# Fitting a helical minibinder to the surface of DhaL

The surface this binder covers has a hydrophobic patch of alanines and leucines, a polar stretch with aspartates and serines, and a methionine and phenylalanine flanked by arginines. It belongs to DhaL, the ADP-binding subunit of the PTS-dependent dihydroxyacetone kinase from Pseudomonadota.

Target sequence: MTVDATQLKDAITRACVGLHAAAPELNALDGRLGDGDLGATLDKCATEVEAALPLMSDTLTDVFRRAALGCANASGSSFGTLLAQALLTAAKQSESAVGLTRGDLVAIIRRVTEVLCARGGAKLGDKTVLDALNAVGEALEAASASDAGNAIACKAIEETLVAFRGRPNRIGRARMFAERSQGQDDPGMVALLRMAQSL

Starting minibinder, 87 residues: MEKFINALQAGDFAKAKKAKSELLQEFFESGAPATKFGYLDTLLGMAKGINQMFRAVEKGEATAKEIENYKEYLEDSFDRLEEIANQ

Predicted starting complex, target first:
Amino acid sequence: MTVDATQLKDAITRACVGLHAAAPELNALDGRLGDGDLGATLDKCATEVEAALPLMSDTLTDVFRRAALGCANASGSSFGTLLAQALLTAAKQSESAVGLTRGDLVAIIRRVTEVLCARGGAKLGDKTVLDALNAVGEALEAASASDAGNAIACKAIEETLVAFRGRPNRIGRARMFAERSQGQDDPGMVALLRMAQSL
Amino acid sequence: MEKFINALQAGDFAKAKKAKSELLQEFFESGAPATKFGYLDTLLGMAKGINQMFRAVEKGEATAKEIENYKEYLEDSFDRLEEIANQ
């Protein structure tokens, strides 16, 4: 089974719907230790990506690149620009592909994780969306080819949320209040879950 | 860059975010590395973090441990900016 450009556009559309629906929840979670605007940020990103859909060609790289530009146009926040970079990295990784196998998706996830860790100086274990993304990549690699990819992703993210809930944030502004972060779910991980659930 | 720095100095984070978005479009066109996005994020995060901790201290709500965490966060942020600037 491969994911072509049409299927990627459909997945992106569903993820955008999920982000719109989750926006109030994400703002509330973000408001505990952050700015309280993560949901609004991702809602704007989703709106800009949706506006870009008619402009996307039938190549994987163009779909990813135009989605990245939409996110970059929507918000200058840290999370919005992180999402833009993730999509740009996926665009570069898919330049020669006409379809993405599960192995290709795992490779993209690993490369995105590597690039985004380098961007922010983050390490796995710091309690960021990157911990959840890494878990998704590992789960997809280990799973049977017959298992549904979105169900694998959702389970991996849910397990990551549980595993990190008691831990302090070790990077970013939340690190200043690390002790207050214990017992709180990372809003970025929840955002990733809501996108995966919508696929 | 000048618009971004001026907005940060004025404490206008909405304007700073807008300036950052404009710079990101330039970075897309140039093929700039991911760390250039990280540079802008680090500057904005430091400005917000300074403001956030200042308010917490003013209200008597910051613990000694949180003030130490803040100092470490700023030191690491400065180190990160230098690292990227030397690339």

All structures and effects described here come from computation, and none has been measured in an experiment. Each variant is made from, and compared with, the parent sequence, meaning the best design up to that point.

## Helices 2 and 4

What happens with Phe13Leu, in helix 2 of the binder?

Result: The variant is predicted to bind worse and is set aside. Neither side chain makes lasting contact with DhaL. Elsewhere, binder Gln52 trades packing against target Phe177 for packing against Arg173, but the contacts offer no clear explanation.

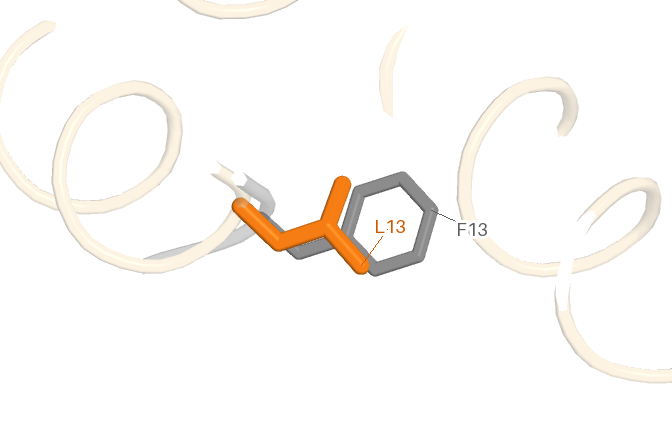
Phe13Leu, with the old side chain in gray and the new one in orange; target residues, blue in close-ups, are too distant to appear here. In every panel, a dashed line is a polar contact in that particular model; a bond that most other predictions lack is treated as absent in the text.

How does the charge reversal Glu72Lys, in helix 4, fare?

Result: Predicted binding is about the same, so the parent sequence stays. Both side chains only graze target Arg175, which may be why the charge matters little here. Binder Tyr73 picks up packing against that arginine.

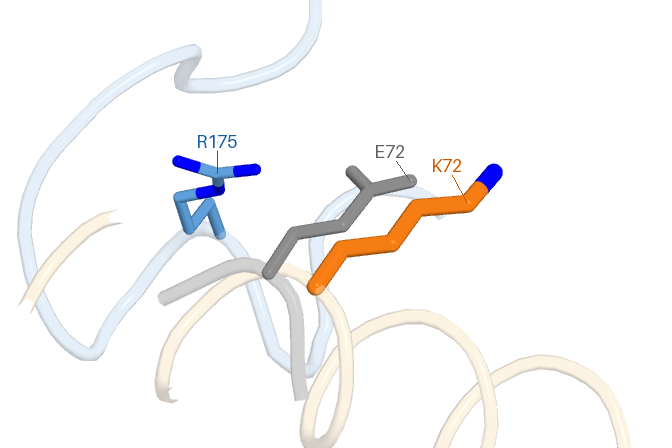
Glu72Lys beside target Arg175.

What does Glu66Ile do, earlier in the same helix?

Result: It comes out behind in the prediction. Isoleucine still rests against target Phe177 but cannot form the glutamate's salt bridge to Arg180. The backbone of binder Glu61 also loses its hydrogen bond to that arginine, and binder Gln52 and Met53 lose their packing against target Met176 and Phe177, respectively.

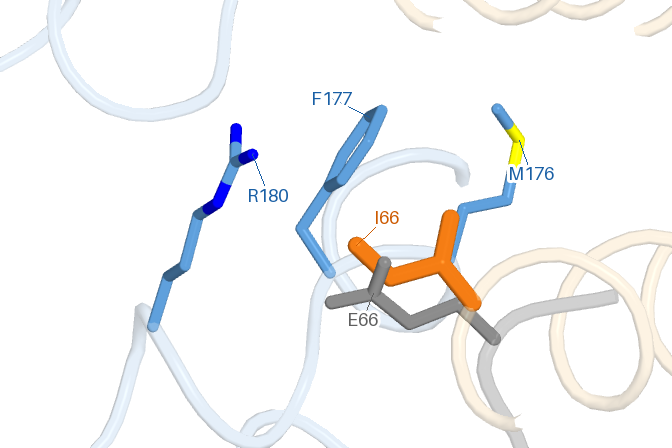
Glu66Ile with target Met176, Phe177 and Arg180.

What is the effect of a smaller ring in helix 4, Tyr73His?

Result: The replacement is expected to hurt. Tyrosine lies across target Gly172, Arg173 and Met176, whereas histidine misses Arg173. The lost coverage seems to outweigh the links gained elsewhere, including a salt bridge from binder Glu72 to target Arg175.

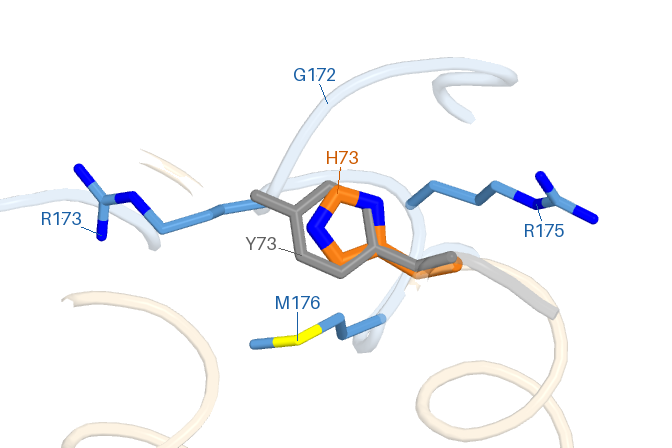
Tyr73His with target Gly172, Arg173, Arg175 and Met176.

## The helix 3 glycines and the hydrophobic patch

How does the interface respond to Gly49Lys in helix 3?

Result: The calculation strongly disfavors it. The glycine sits just within reach of target Arg173 and Met176, and with lysine the binder can no longer be placed reliably. A long, positive side chain probably lacks room here and may be repelled by the arginine.

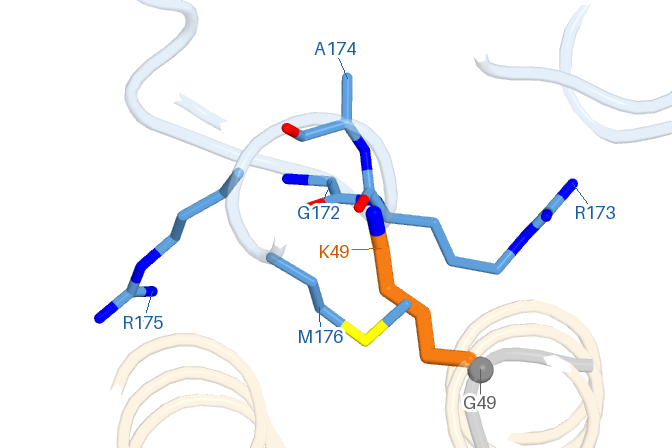
Gly49Lys laid onto the parent's pose, with target residues Gly172 through Met176.

What follows from Phe28Lys in helix 2?

Result: This variant is predicted to bind far worse. Phenylalanine covers target Ala68, Leu69 and Leu88, while lysine leaves that patch and merely brushes Ala72 and Asn73. Binder Lys17, Ser21 and Leu24 lose contacts too, suggesting that a charge facing the hydrophobic patch can unsettle the helix.

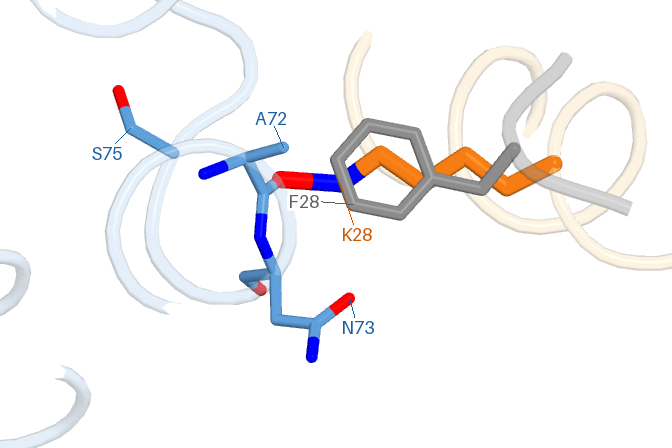
Phe28Lys, with the old binder laid onto the new pose, near target Ala72, Asn73 and Ser75.

What about a large aromatic side chain in helix 3, Gly45Trp?

Result: It is predicted to impair binding. Glycine makes only glancing contact with target Arg173, while tryptophan packs against target Ser78 and hydrogen-bonds to it. These added contacts do not explain the setback, though the ring's bulk may be awkward to accommodate.

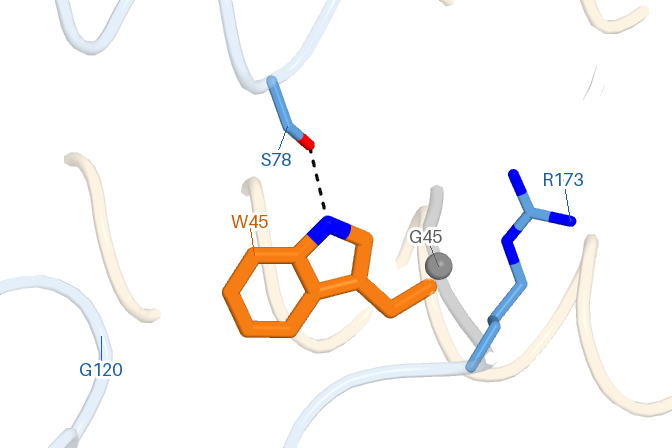
Gly45Trp with target Ser78, Gly120 and Arg173.

How does Phe28Lys/Phe37Ile/Glu66Asp, spanning helices 2, 3 and 4, compare?

Result: The combination comes out behind in the prediction. This time Lys28 lies against target Leu69 and Leu88, though it misses Ala68. Binder Ile37 retains the packing against target Arg119. Binder Asp66 keeps the contact with target Phe177 and the salt bridge to Arg180, but sits near the like-charged Glu179. The blame cannot be assigned to any single replacement.

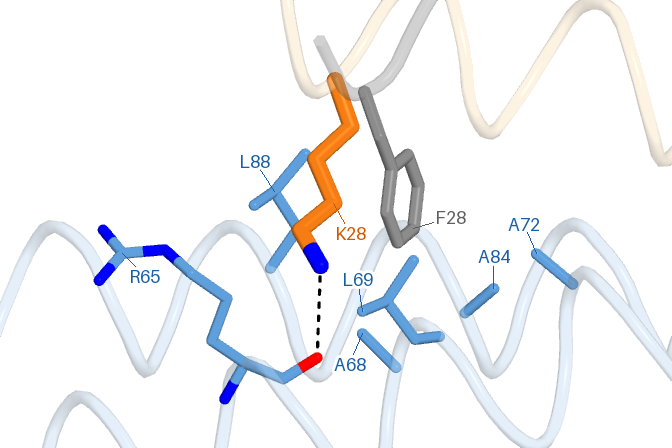
Phe28Lys within the combined variant, with target residues including Ala68, Leu69 and Leu88.

## Around target Arg119 and Arg173

What does Asp41Ser, in helix 3, change?

Result: It is expected to hurt badly. The aspartate forms a salt bridge with target Arg119, and the serine variant has no dependable bound arrangement. A short, neutral side chain apparently cannot stand in for the carboxylate in this polar region.

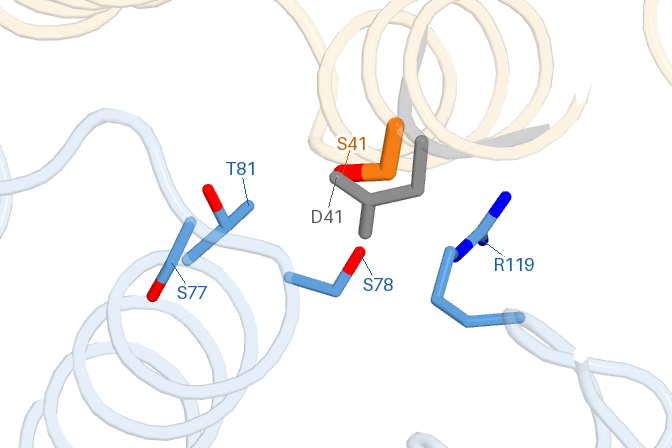
Asp41Ser with target Ser77, Ser78, Thr81 and Arg119.

And Gly45Glu, one turn along the helix?

Result: The variant is predicted to bind better and becomes the parent sequence. Where glycine hardly reached target Arg173, glutamate forms a salt bridge with it. Since tryptophan was disfavored here, matching the charge probably matters more than filling space.

Other contacts shift as well. Binder Lys20 gains a hydrogen bond to target Thr81, and binder Glu72 a salt bridge to target Arg175. Binder Gln25 loses its hydrogen bond to target Asn73, and binder Phe37 and Asp41 let go of target Arg119, so the Asp41 salt bridge itself appears dispensable.

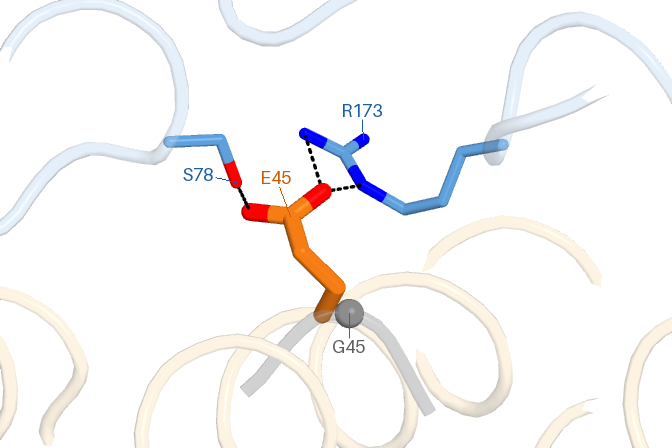
Gly45Glu with target Ser78 and Arg173.

## The flanking patches and the charged center

What comes of Phe28Ile/Met53Tyr/Tyr70Phe, in helices 2, 3 and 4?

Result: The set is disfavored by the calculation. Ile28 keeps target Leu69 and Leu88 and adds a backbone hydrogen bond to Arg65, but gives up Ala68 and Ala72. Binder Tyr53 loses the methionine's packing against target Phe177 and only skims Met176, while binder Phe70 meets Met176 as tyrosine did. Lost packing is a plausible cause, but the replacements are not separated here.

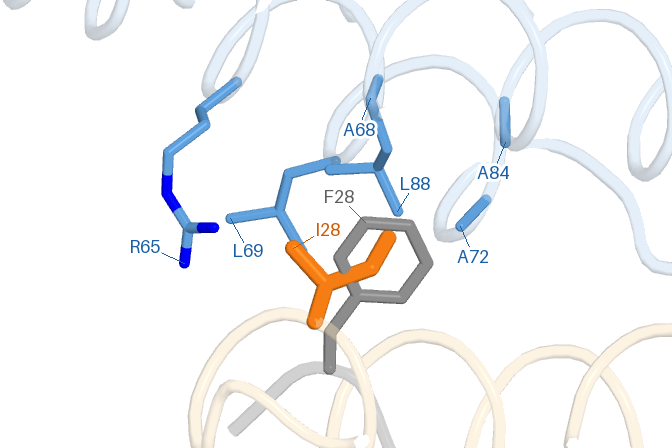
Phe28Ile with target residues including Arg65, Ala68, Leu69 and Leu88.

How does Lys48Phe, in helix 3, turn out?

Result: It falls far behind in the prediction. Lysine packs against target Asp35 and Arg173 and forms a salt bridge with the aspartate. Phenylalanine removes a positive charge from beside Arg173 and still touches it, but abandons Asp35. That pairing seems to be worth more than the relief from repulsion, even though binder Lys17 now bridges to the aspartate.

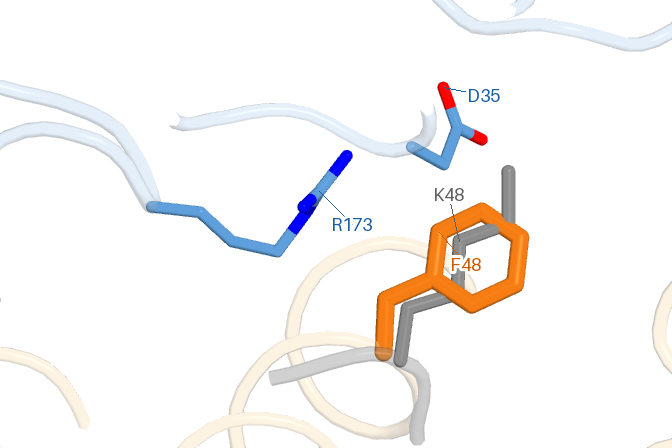
Lys48Phe with target Asp35 and Arg173.

## The binder's aromatic positions

What happens with Phe27Tyr/Thr35Ser/Phe78Leu, in helices 2, 3 and 4 respectively?

Result: The calculation favors this variant, and all three replacements enter the parent sequence alongside Glu45. None of the old residues has a persistent contact with DhaL, and of the new ones only Ser35 comes near, grazing target Arg119. The contacts do not account for the gain, and no one replacement can take the credit.

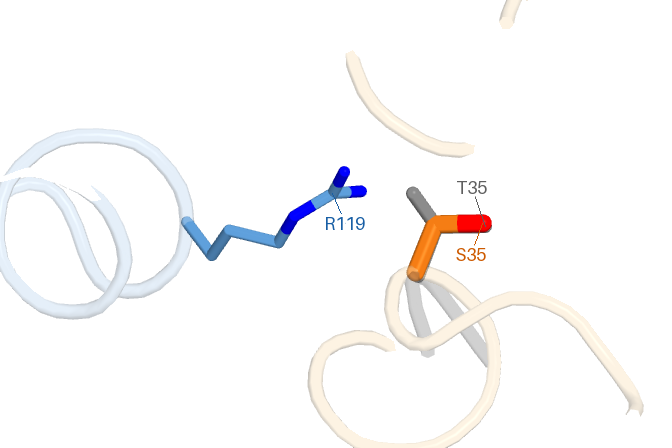
Thr35Ser beside target Arg119.

What does Tyr70Phe, in helix 4, do alone?

Result: The prediction is essentially unchanged, and tyrosine is retained. Either ring lies against target Met176, so the hydroxyl appears to add little. This hints that the trouble with Phe28Ile/Met53Tyr/Tyr70Phe lay in its other replacements.

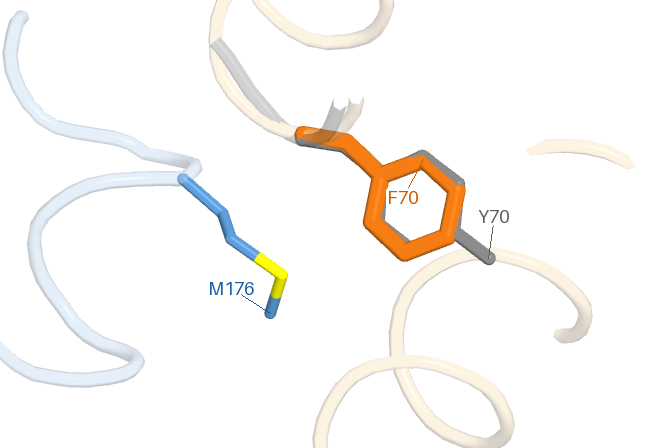
Tyr70Phe beside target Met176.

What is the effect of Phe37Gly in helix 3?

Result: It is predicted to impair binding severely. In the current parent sequence the ring rests on target Gln85, and without it no trustworthy placement of the binder emerges. Glycine removes the packing surface and also tends to loosen helices, and either effect could contribute.

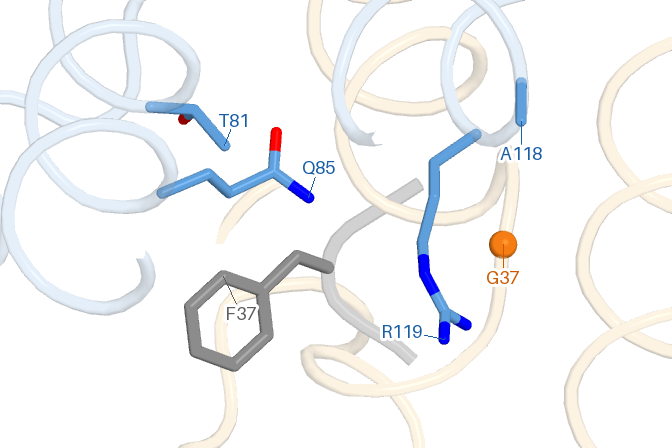
Phe37Gly laid onto the parent's pose, with target Thr81, Gln85, Ala118 and Arg119.

How does Phe28Val fare in helix 2?

Result: It comes out ahead in the prediction and joins the parent sequence. Valine keeps target Ala68 and Leu69 but no longer reaches Leu88. Binder Leu24 and Gln25 now pack against target Ala72, and Gln25 regains its hydrogen bond to target Asn73, although binder Arg80 loses one to the backbone of target Arg119.

A compact nonpolar side chain may let helix 2 settle more closely. The similar isoleucine appeared only alongside other replacements, so its own effect is unknown.

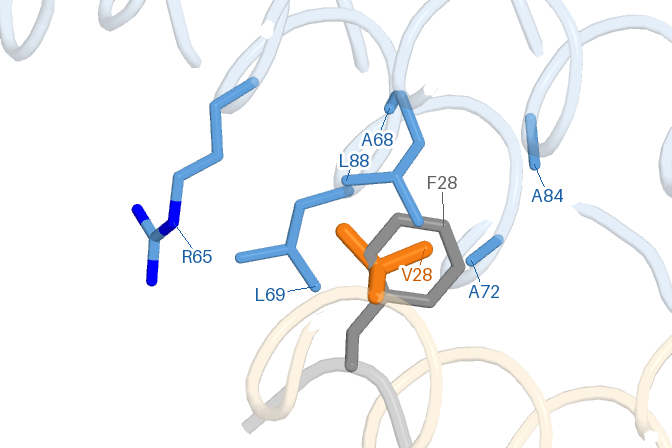
Phe28Val with target residues including Ala68, Leu69, Ala72 and Leu88.

## Polar contacts from helix 3 to helix 4

What does Asp41Ala/Glu61Lys/Asn69Val do to these helices and the loop between them?

Result: The variant is predicted to bind much worse and is not kept. Binder Asp41 by now packs against and hydrogen-bonds to target Ser78, which alanine scarcely reaches. Binder Lys61 preserves the loop's backbone hydrogen bond to target Arg180. Binder Val69 lies against target Arg175 and Met176 but loses the asparagine's hydrogen bonds to Glu179 and the Met176 backbone. The missing hydrogen bonds are a likely cause, though their shares cannot be separated.

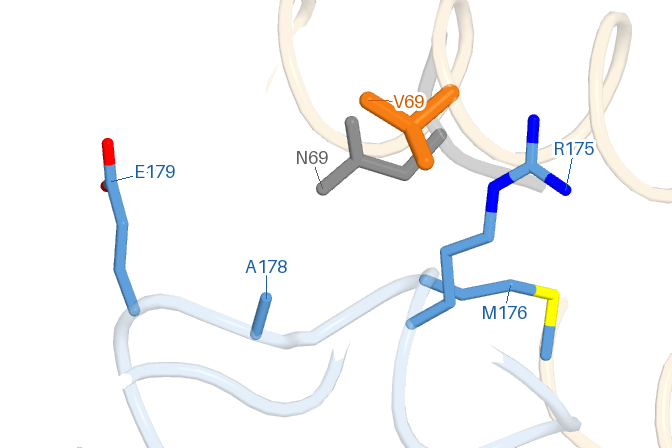
Asn69Val with target Arg175, Met176, Ala178 and Glu179.

## The interface as a whole

The best design carries Phe27Tyr/Phe28Val/Thr35Ser/Gly45Glu/Phe78Leu. It is predicted to bind far better than the starting design, and its interface is modelled with confidence.

Final sequence: MEKFINALQAGDFAKAKKAKSELLQEYVESGAPASKFGYLDTLLEMAKGINQMFRAVEKGEATAKEIENYKEYLEDSLDRLEEIANQ

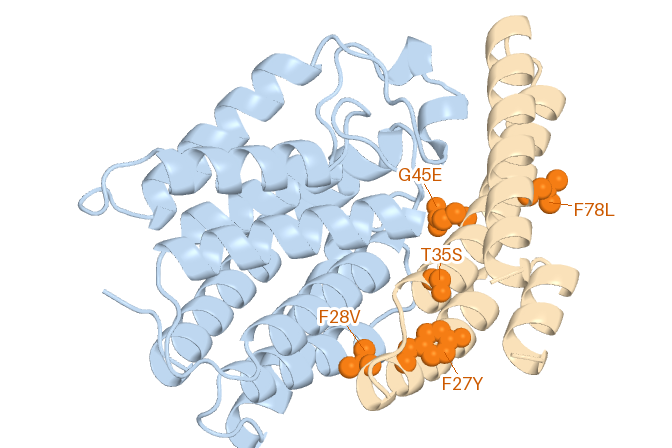
The final complex, with the target in pale blue, the binder in pale orange and the side chains that differ from the start as orange spheres.

In the polar center of this surface, the predictions favor matched charges and hydrogen bonds from helix 3: Glu45 for target Arg173, Lys48 for target Asp35, and Asp41 for target Ser78. On the hydrophobic side, they favor a compact valine at binder position 28, against target Ala68 and Leu69, and a large nonpolar side chain at binder position 37, where phenylalanine ends up covering target Thr81, Gln85 and Leu88.

Around target Met176 and Phe177, the favored design combines packing from binder Met53, Tyr73 and either tyrosine or phenylalanine at position 70 with polar links, from binder Glu66 to target Arg180 and from binder Asn69 to target Glu179.

The predictions argue against lysine at binder positions 28 and 49, tryptophan at 45, glycine at 37, histidine at 73 and the removal of charge at 41, 48 or 66. They also call for care outside the contact surface, where Phe13Leu is disfavored despite making no lasting contact with the target.